# Side-chain swaps in a nanobody against a Paenibacillus acyl carrier protein

Target, acyl carrier protein from Paenibacillus: MNKVEFINEFEENVVFVEVGSLNVESILADIEEWDSMATVATIALIDEHFDITLKAEKLTSCLTLGDIIALIQHKLEG

Starting nanobody (VHH), numbered sequentially: QVQLVESGGGLVQAGGSLRLSCAASGRTLRFYITGWFRQAPGKEREFVAAINGLLGETYYADSVKGRFTISRDNAKNTVYLQMNSLKPEDTAVYYCAAMRGYRGDPYPPSEYAYWGQGTQVTVSS

Folding the sequences together gives this model.
Amino acid sequence: MNKVEFINEFEENVVFVEVGSLNVESILADIEEWDSMATVATIALIDEHFDITLKAEKLTSCLTLGDIIALIQHKLEG
Amino acid sequence: QVQLVESGGGLVQAGGSLRLSCAASGRTLRFYITGWFRQAPGKEREFVAAINGLLGETYYADSVKGRFTISRDNAKNTVYLQMNSLKPEDTAVYYCAAMRGYRGDPYPPSEYAYWGQGTQVTVSS
């Protein structure tokens, strides 16, 4: 899974926004659906695709979508 | 673009049991609220049960509480409805349905974006 595919999955399955509307500069706090439930969904998404069990506090300290991607950058293709 | 296929329907005598399966393809139900609805001839489609694939929360219509159990197997991308102590009034076409995500009110059919073709359950007296 590459970075673009991950962002598309995040848009569609985690925060329910139009595909292509987010990027690495997107501020998580500006996303209406970004909350504790979305954090659980992000952990589930990362576990499903990368077999990584991320701790919730790693995600709650992220400010941008790019910060989340940085946590998994070593697993992304390309 | 989620496809849902129900199975497990059939003819059973009152007091019997059936297990319905809803197999999904296209997308994983892990991120979706998935429910069962039923429709008898001449009646509106009614809510039976639902499960949140992400959180594991379950919901039941009062008429089925204690008799029906909804469960999920995320690895098989499948939701189940175990129906025990079946009654003739449970006779209906049973539909599997899924929302677009893990948020929403599980009770109204209008909240569900994806629907299966249905499986007939007939309970004889």

All structures were modelled, so every effect on binding described here is a prediction, not a measurement.

## The CDR1 and CDR3 contacts

The first variant made the binder swaps Phe31→Leu + Leu54→Trp + Arg103→Lys. Phe31 had packed against target Asn13, Ala41, Ala44 and Leu45, and Leu54 against target Val40 and Ala41. Arg103 had lain along target Glu33 and Met37, hydrogen-bonding to the Glu33 backbone and forming salt bridges with Glu33 and Asp35. The combination was predicted to be severely damaging. No reliable binding mode emerged, suggesting that preserving hydrophobicity and charge was insufficient when side-chain shapes changed.

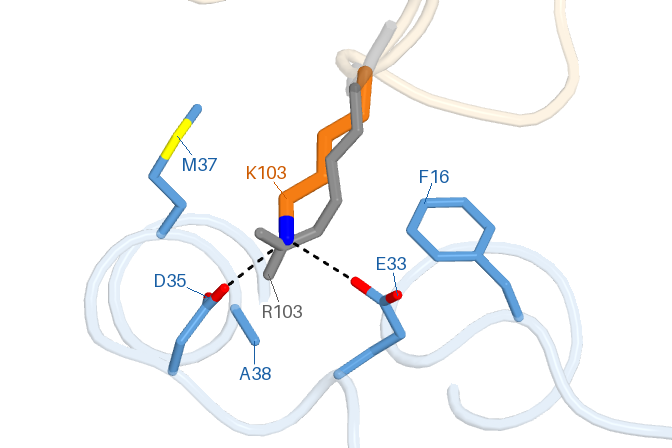
Arg103→Lys near target Glu33, Asp35 and Met37, with the old side chain gray, the new one orange and target residues blue. Dashes in these pictures mark polar contacts in a single prediction; some don't hold up in repeat predictions, and the text doesn't count them.

Arg27→Ala + Phe31→Arg replaced a salt bridge to target Glu12 and the ring resting on the target's helices. This too was predicted to be highly damaging, and the binder could not be placed with confidence. Alanine cannot pair with glutamate, and arginine probably suited the largely nonpolar patch poorly.

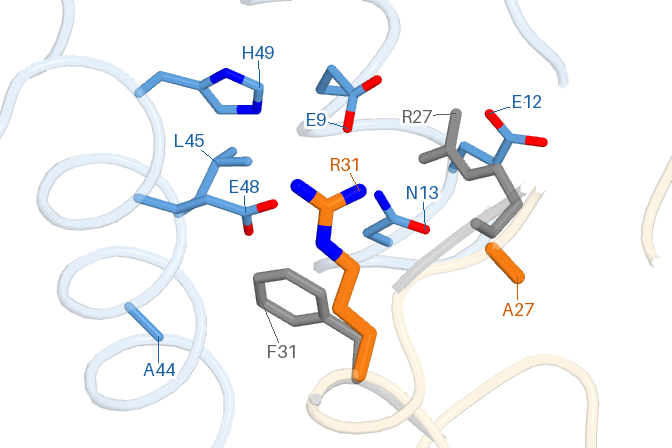
Arg27→Ala + Phe31→Arg laid onto the earlier design's pose, near target Glu12, Asn13, Ala44 and Leu45.

Phe31→Gly + Tyr102→His + Arg103→Ser included CDR3 Tyr102, which had hydrogen-bonded to the backbone of target Val14 and packed against Phe16, Met37 and Ala41. The variant was predicted to be very damaging. Its placement was uncertain, plausibly because the smaller residues gave up both packing surface and charge pairing.

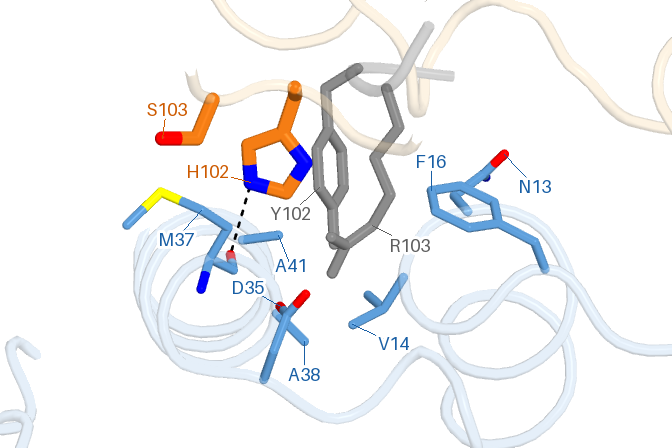
Tyr102→His + Arg103→Ser near target Val14, Phe16, Asp35 and Met37.

## The rim of the binding site

Tyr107→Arg + Pro108→Asp altered CDR3 residues with no persistent target contact. The pair was predicted to be tolerated, with essentially no change, and was not kept. The new charges likewise stayed clear of the target.

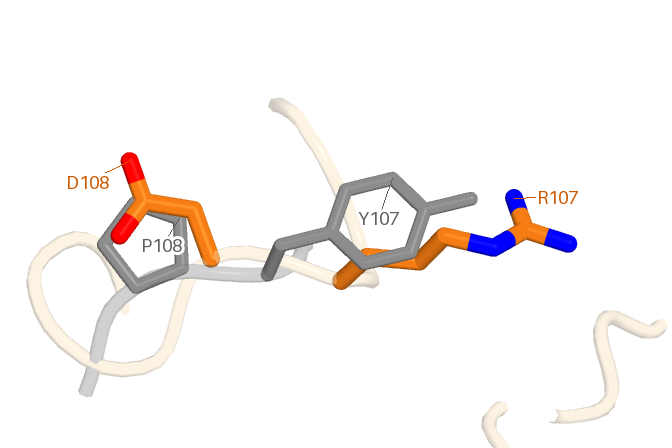
Tyr107→Arg + Pro108→Asp, with no target residue close enough to draw.

In Thr28→Ser + Pro108→Asp + Pro109→Glu, the CDR1 threonine had only grazed target Glu48, and neither proline had made steady contact. Predicted to be advantageous, this variant became the parent sequence. Ser28 hydrogen-bonded to Glu48, while the acidic residues found no lasting partner. The smaller side chain may have positioned its hydroxyl more easily, although its contribution was not isolated.

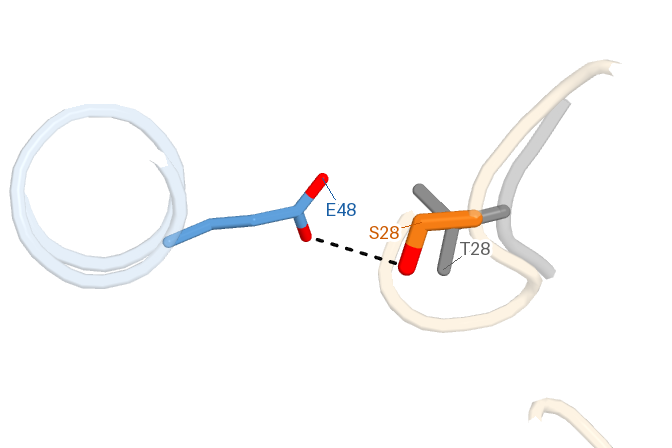
Thr28→Ser beside target Glu48.

Tyr32→Gln + Asp108→Ser changed CDR1 and CDR3 residues that had not consistently touched the target. The pair was predicted to be advantageous, and both swaps entered the parent sequence. Neither new residue engaged the target, so direct contacts did not explain the gain.

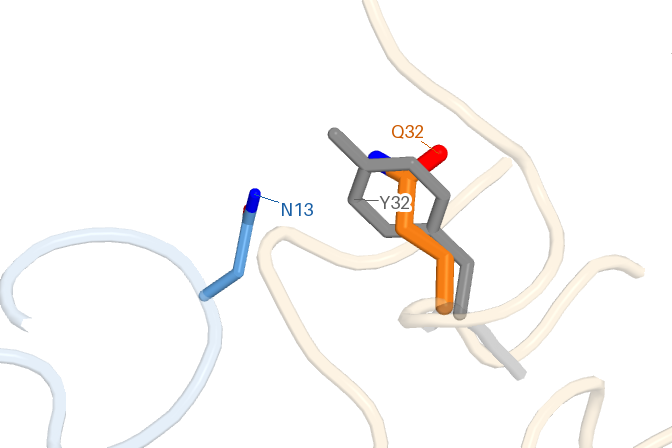
Tyr32→Gln near target Asn13.

## The helix-facing surface and neighboring loop positions

Leu54→Tyr + Gly101→Gln replaced the CDR2 leucine on target Val40 and Ala41 and a CDR3 glycine that brushed target Phe16. The result was predicted to be strongly damaging, with no dependable pose. Either larger residue might have crowded the interface, and losing glycine could have restricted the loop's backbone.

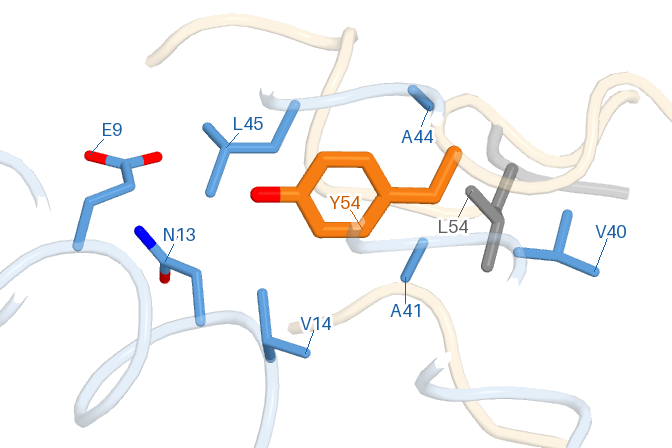
Leu54→Tyr near target Val40, Ala41 and Ala44.

Phe31→Leu + Tyr102→Ile exchanged the rings lying against target Asn13, Ala44 and Leu45 and against target Phe16, Met37 and Ala41, respectively. These swaps were predicted to be severely damaging. No convincing complex formed. Branched side chains probably covered these surfaces less well, and isoleucine lacks tyrosine's hydrogen-bonding hydroxyl.

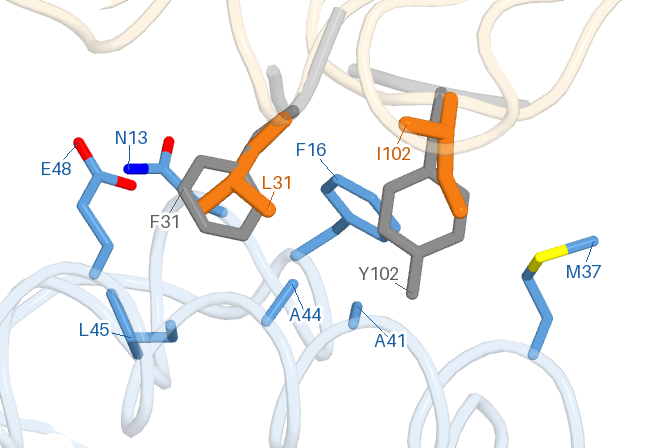
Phe31→Leu + Tyr102→Ile near target Asn13, Phe16, Met37 and Leu45.

Arg27→Tyr + Arg30→Asn neutralized CDR1 arginines. Arg27 now packed against target Glu12 in the parent sequence, while Arg30 rested on target Ala44 and formed a salt bridge with Asp47. The variant was predicted to be highly damaging. Tyr27 made no stable contact, Asn30 merely skimmed target Glu48, and binder Phe31 lost its packing on target Asn13. This acidic surface appeared to favor long, positively charged side chains.

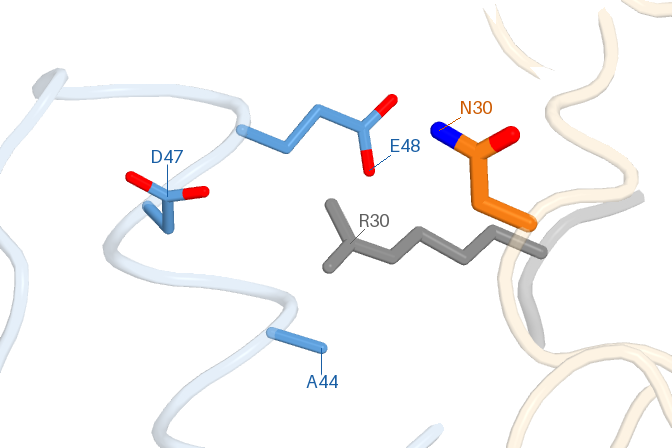
Arg30→Asn near target Ala44, Asp47 and Glu48.

Glu57→Ser + Met99→Glu involved CDR2 and CDR3 residues without sustained target contact. They were predicted to be tolerated, leaving the parent sequence in place. The replacements also stayed off the target, which may explain why moving a negative charge mattered little.

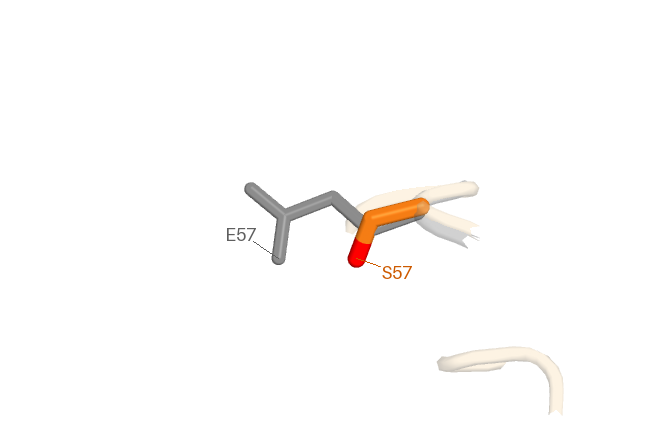
Glu57→Ser, with no target residue within drawing range.

Gln32→Leu + Glu109→Pro revisited positions that still had no steady partner, restoring the original proline. This variant was predicted to be advantageous and became the parent sequence. Neither new residue contacted the target consistently, but binder Arg27 gained a hydrogen bond to the backbone of target Glu12, while binder Arg103 stopped packing on target Phe16. An indirect effect on loop shape was possible, as was a benefit from removing negative charge near an acidic protein.

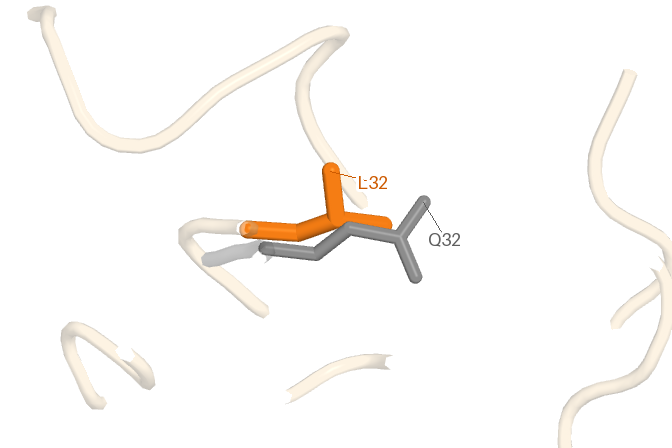
Gln32→Leu, with no target residue near enough to show.

## The aromatic and arginine positions

Before Arg27→Asn + Phe31→Leu, the arginine had packed on target Glu12 and hydrogen-bonded to its backbone and to Asn13, while the ring had covered target Asn13, Ala44 and Leu45. The pair was predicted to be very damaging. Asn27 kept only the bond to Asn13, and Leu31 packed only on target Ala41. Both replacements seemed too small to span the original contacts.

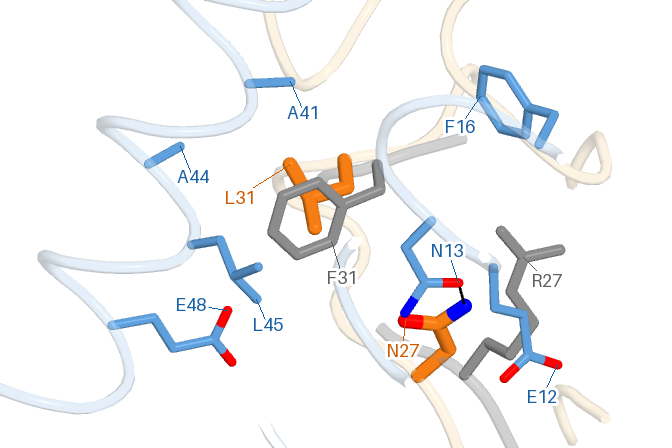
Arg27→Asn + Phe31→Leu near target Glu12, Asn13, Ala41 and Leu45.

Leu54→Phe + Tyr102→Ile replaced the leucine on target Val40 and Ala41 and the tyrosine bonded to target Val14. This was predicted to be damaging, and the binder shifted. Phe54 packed on target Val40, Ile43 and Ala44, and Ile102 on Val40, Ala41 and Ala44. Binder Arg27 left target Glu12 and Asn13 for a salt bridge with Glu48, and binder Phe31 gained packing on target Asp47 and Glu48. The new contacts apparently did not compensate for those abandoned.

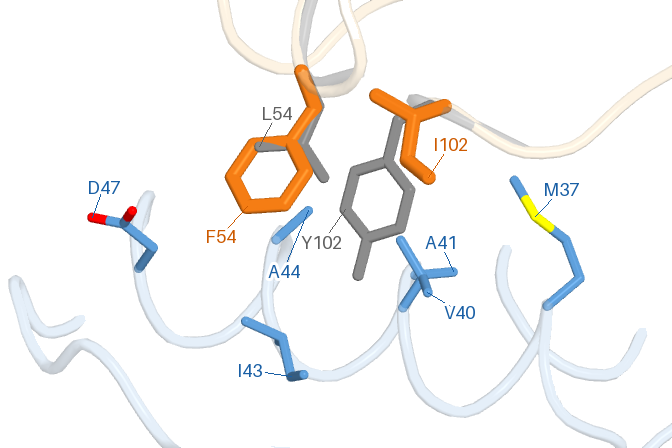
Leu54→Phe + Tyr102→Ile near target Val40, Ala41, Ile43 and Ala44, with the old binder laid onto the new pose.

Leu55→Arg + Tyr102→Asn altered a CDR2 leucine now only grazing target Met37, along with the tyrosine packed beside that methionine. The variant was predicted to be strongly damaging and had no well-defined pose. Asparagine can hydrogen-bond but probably lacked the ring's reach and surface, while arginine brought charge near a nonpolar side chain.

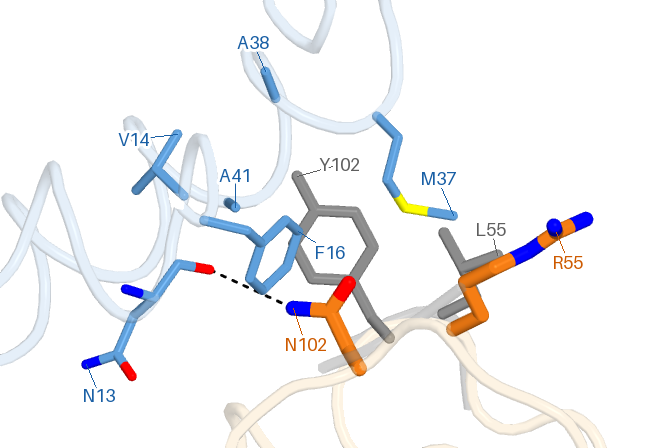
Leu55→Arg + Tyr102→Asn near target Val14, Phe16 and Met37.

Arg30→Tyr + Tyr102→Val replaced the partners of target Asp47 and the target Val14 backbone. Together they were predicted to be severely damaging. The complex could not be modelled reliably, perhaps because the salt bridge and the backbone hydrogen bond were both forfeited.

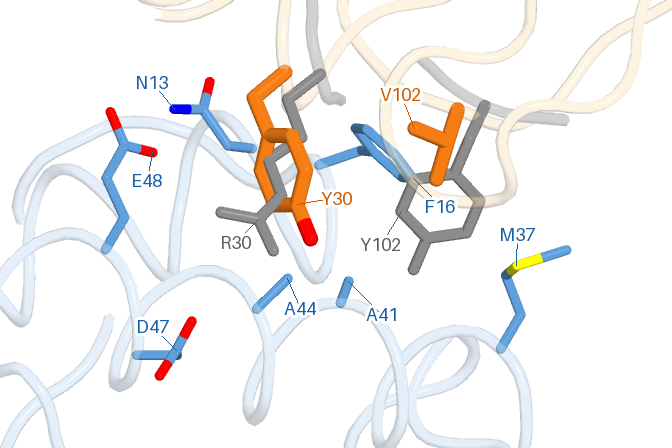
Arg30→Tyr + Tyr102→Val near target Phe16, Met37, Ala44 and Asp47.

Arg27→Leu + Phe31→Leu changed the CDR1 residues that shared target Asn13 and reached Glu12 and Leu45, respectively. This pair was predicted to be highly damaging, with no trustworthy placement. Leucine cannot supply arginine's side-chain hydrogen bonds and probably substituted poorly for a flat ring.

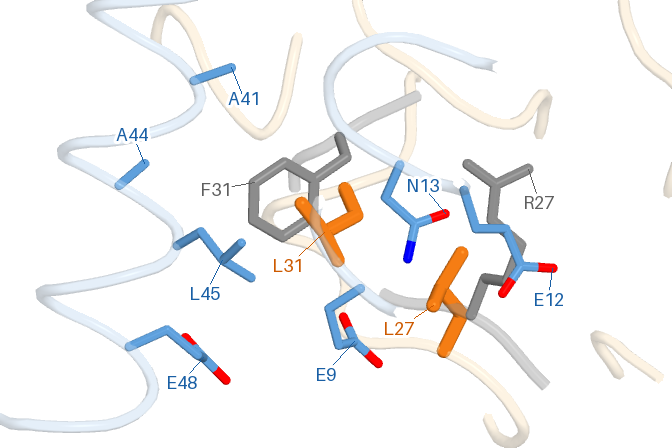
Arg27→Leu + Phe31→Leu near target Glu12, Asn13, Ala44 and Leu45.

## The surface around target Met37

Leu55→Phe + Tyr102→Leu + Arg103→Val exchanged residues bordering target Met37, including those bonded to target Val14, Glu33 and Asp35. The variant was predicted to be very damaging. No clear binding mode remained, suggesting that hydrophobic side chains could not replace those polar interactions.

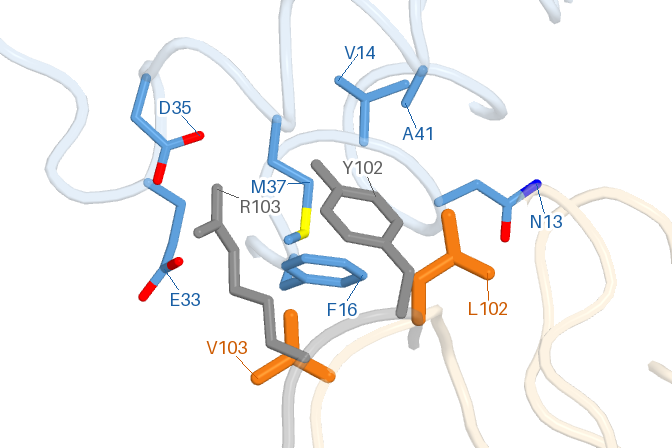
Tyr102→Leu + Arg103→Val near target Val14, Glu33, Asp35 and Met37.

In Arg100→Val + Arg103→Met, the first arginine had lightly touched target Phe16, and the second had paired with target Glu33 and Asp35. The swaps were predicted to be severely damaging. Val100 still brushed Phe16, Met103 only skimmed Glu33, and binder Leu55 gained packing on target Met37. The lost salt bridges and backbone hydrogen bond were the likeliest cause, since methionine offers length without charge.

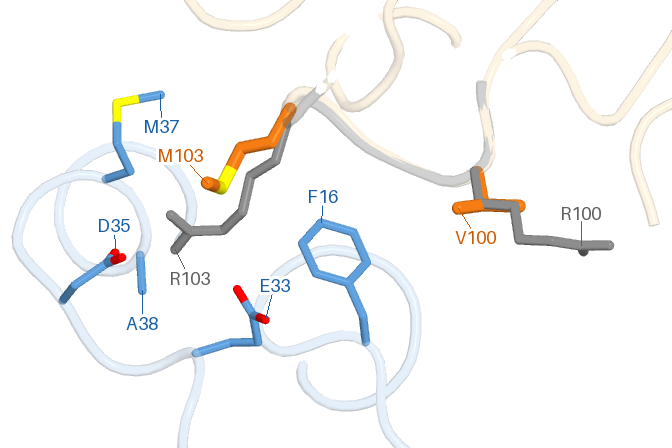
Arg100→Val + Arg103→Met near target Phe16, Glu33, Asp35 and Met37.

Arg30→Ser + Arg100→Met + Tyr102→Arg replaced residues that met target Asp47, grazed Phe16 and bonded to Val14, respectively. The set was predicted to be strongly damaging, and its pose was unresolved. Serine could not retain the salt bridge, and arginine was probably ill suited to the tyrosine's nonpolar surroundings.

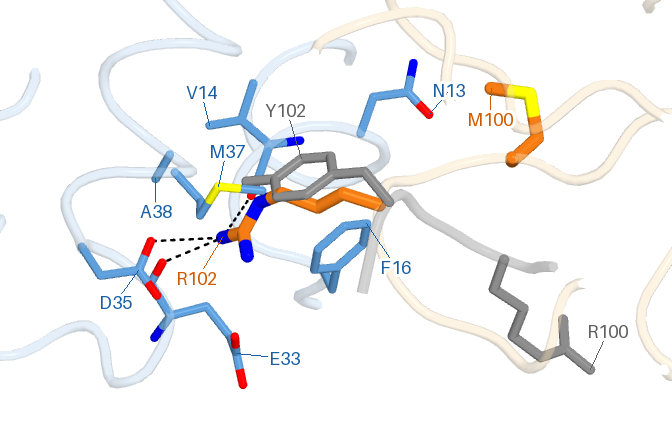
Arg100→Met + Tyr102→Arg near target Val14, Phe16, Asp35 and Met37.

## What the predictions favor

Best design overall: QVQLVESGGGLVQAGGSLRLSCAASGRSLRFLITGWFRQAPGKEREFVAAINGLLGETYYADSVKGRFTISRDNAKNTVYLQMNSLKPEDTAVYYCAAMRGYRGDPYSPSEYAYWGQGTQVTVSS

This design differed from the start by Thr28→Ser + Tyr32→Leu + Pro108→Ser. It was predicted to be greatly advantageous by comparison, and its interface was modelled with confidence. None of these swaps supplied a principal contact in the final model, including the earlier Ser28 bond to target Glu48.

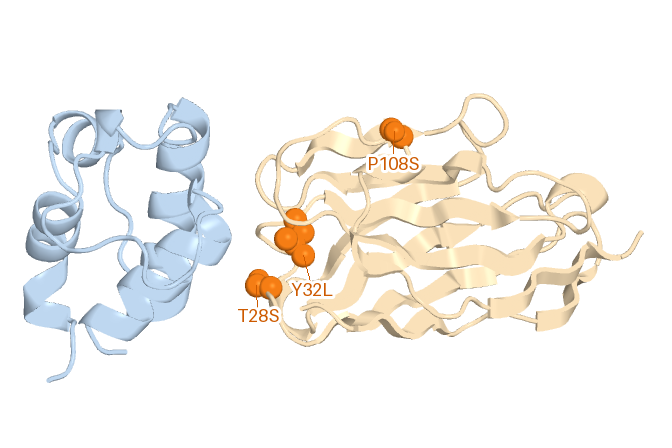
The final complex, with the target pale blue, the binder pale orange and side chains differing from the start as orange spheres.

The predictions favored an aromatic center flanked by positive charge. Binder Phe31 covered target Asn13, Ala44 and Leu45, while Tyr102 combined packing on target Phe16, Met37 and Ala41 with a hydrogen bond to the Val14 backbone. Binder Leu54 provided a medium-sized hydrophobic side chain for target Val40 and Ala41. Around these, long arginines suited the acidic edges: binder Arg27 at target Glu12 and Asn13, Arg30 at target Asp47, and Arg103 at target Glu33 and Asp35.

The predictions disfavored replacing either central ring, neutralizing those arginines or placing an aromatic at binder position 54, although such swaps always came in combination and their individual costs remained uncertain. They favored preserving this core and varying nearby loop positions, such as binder 28, 32, 108 and 109.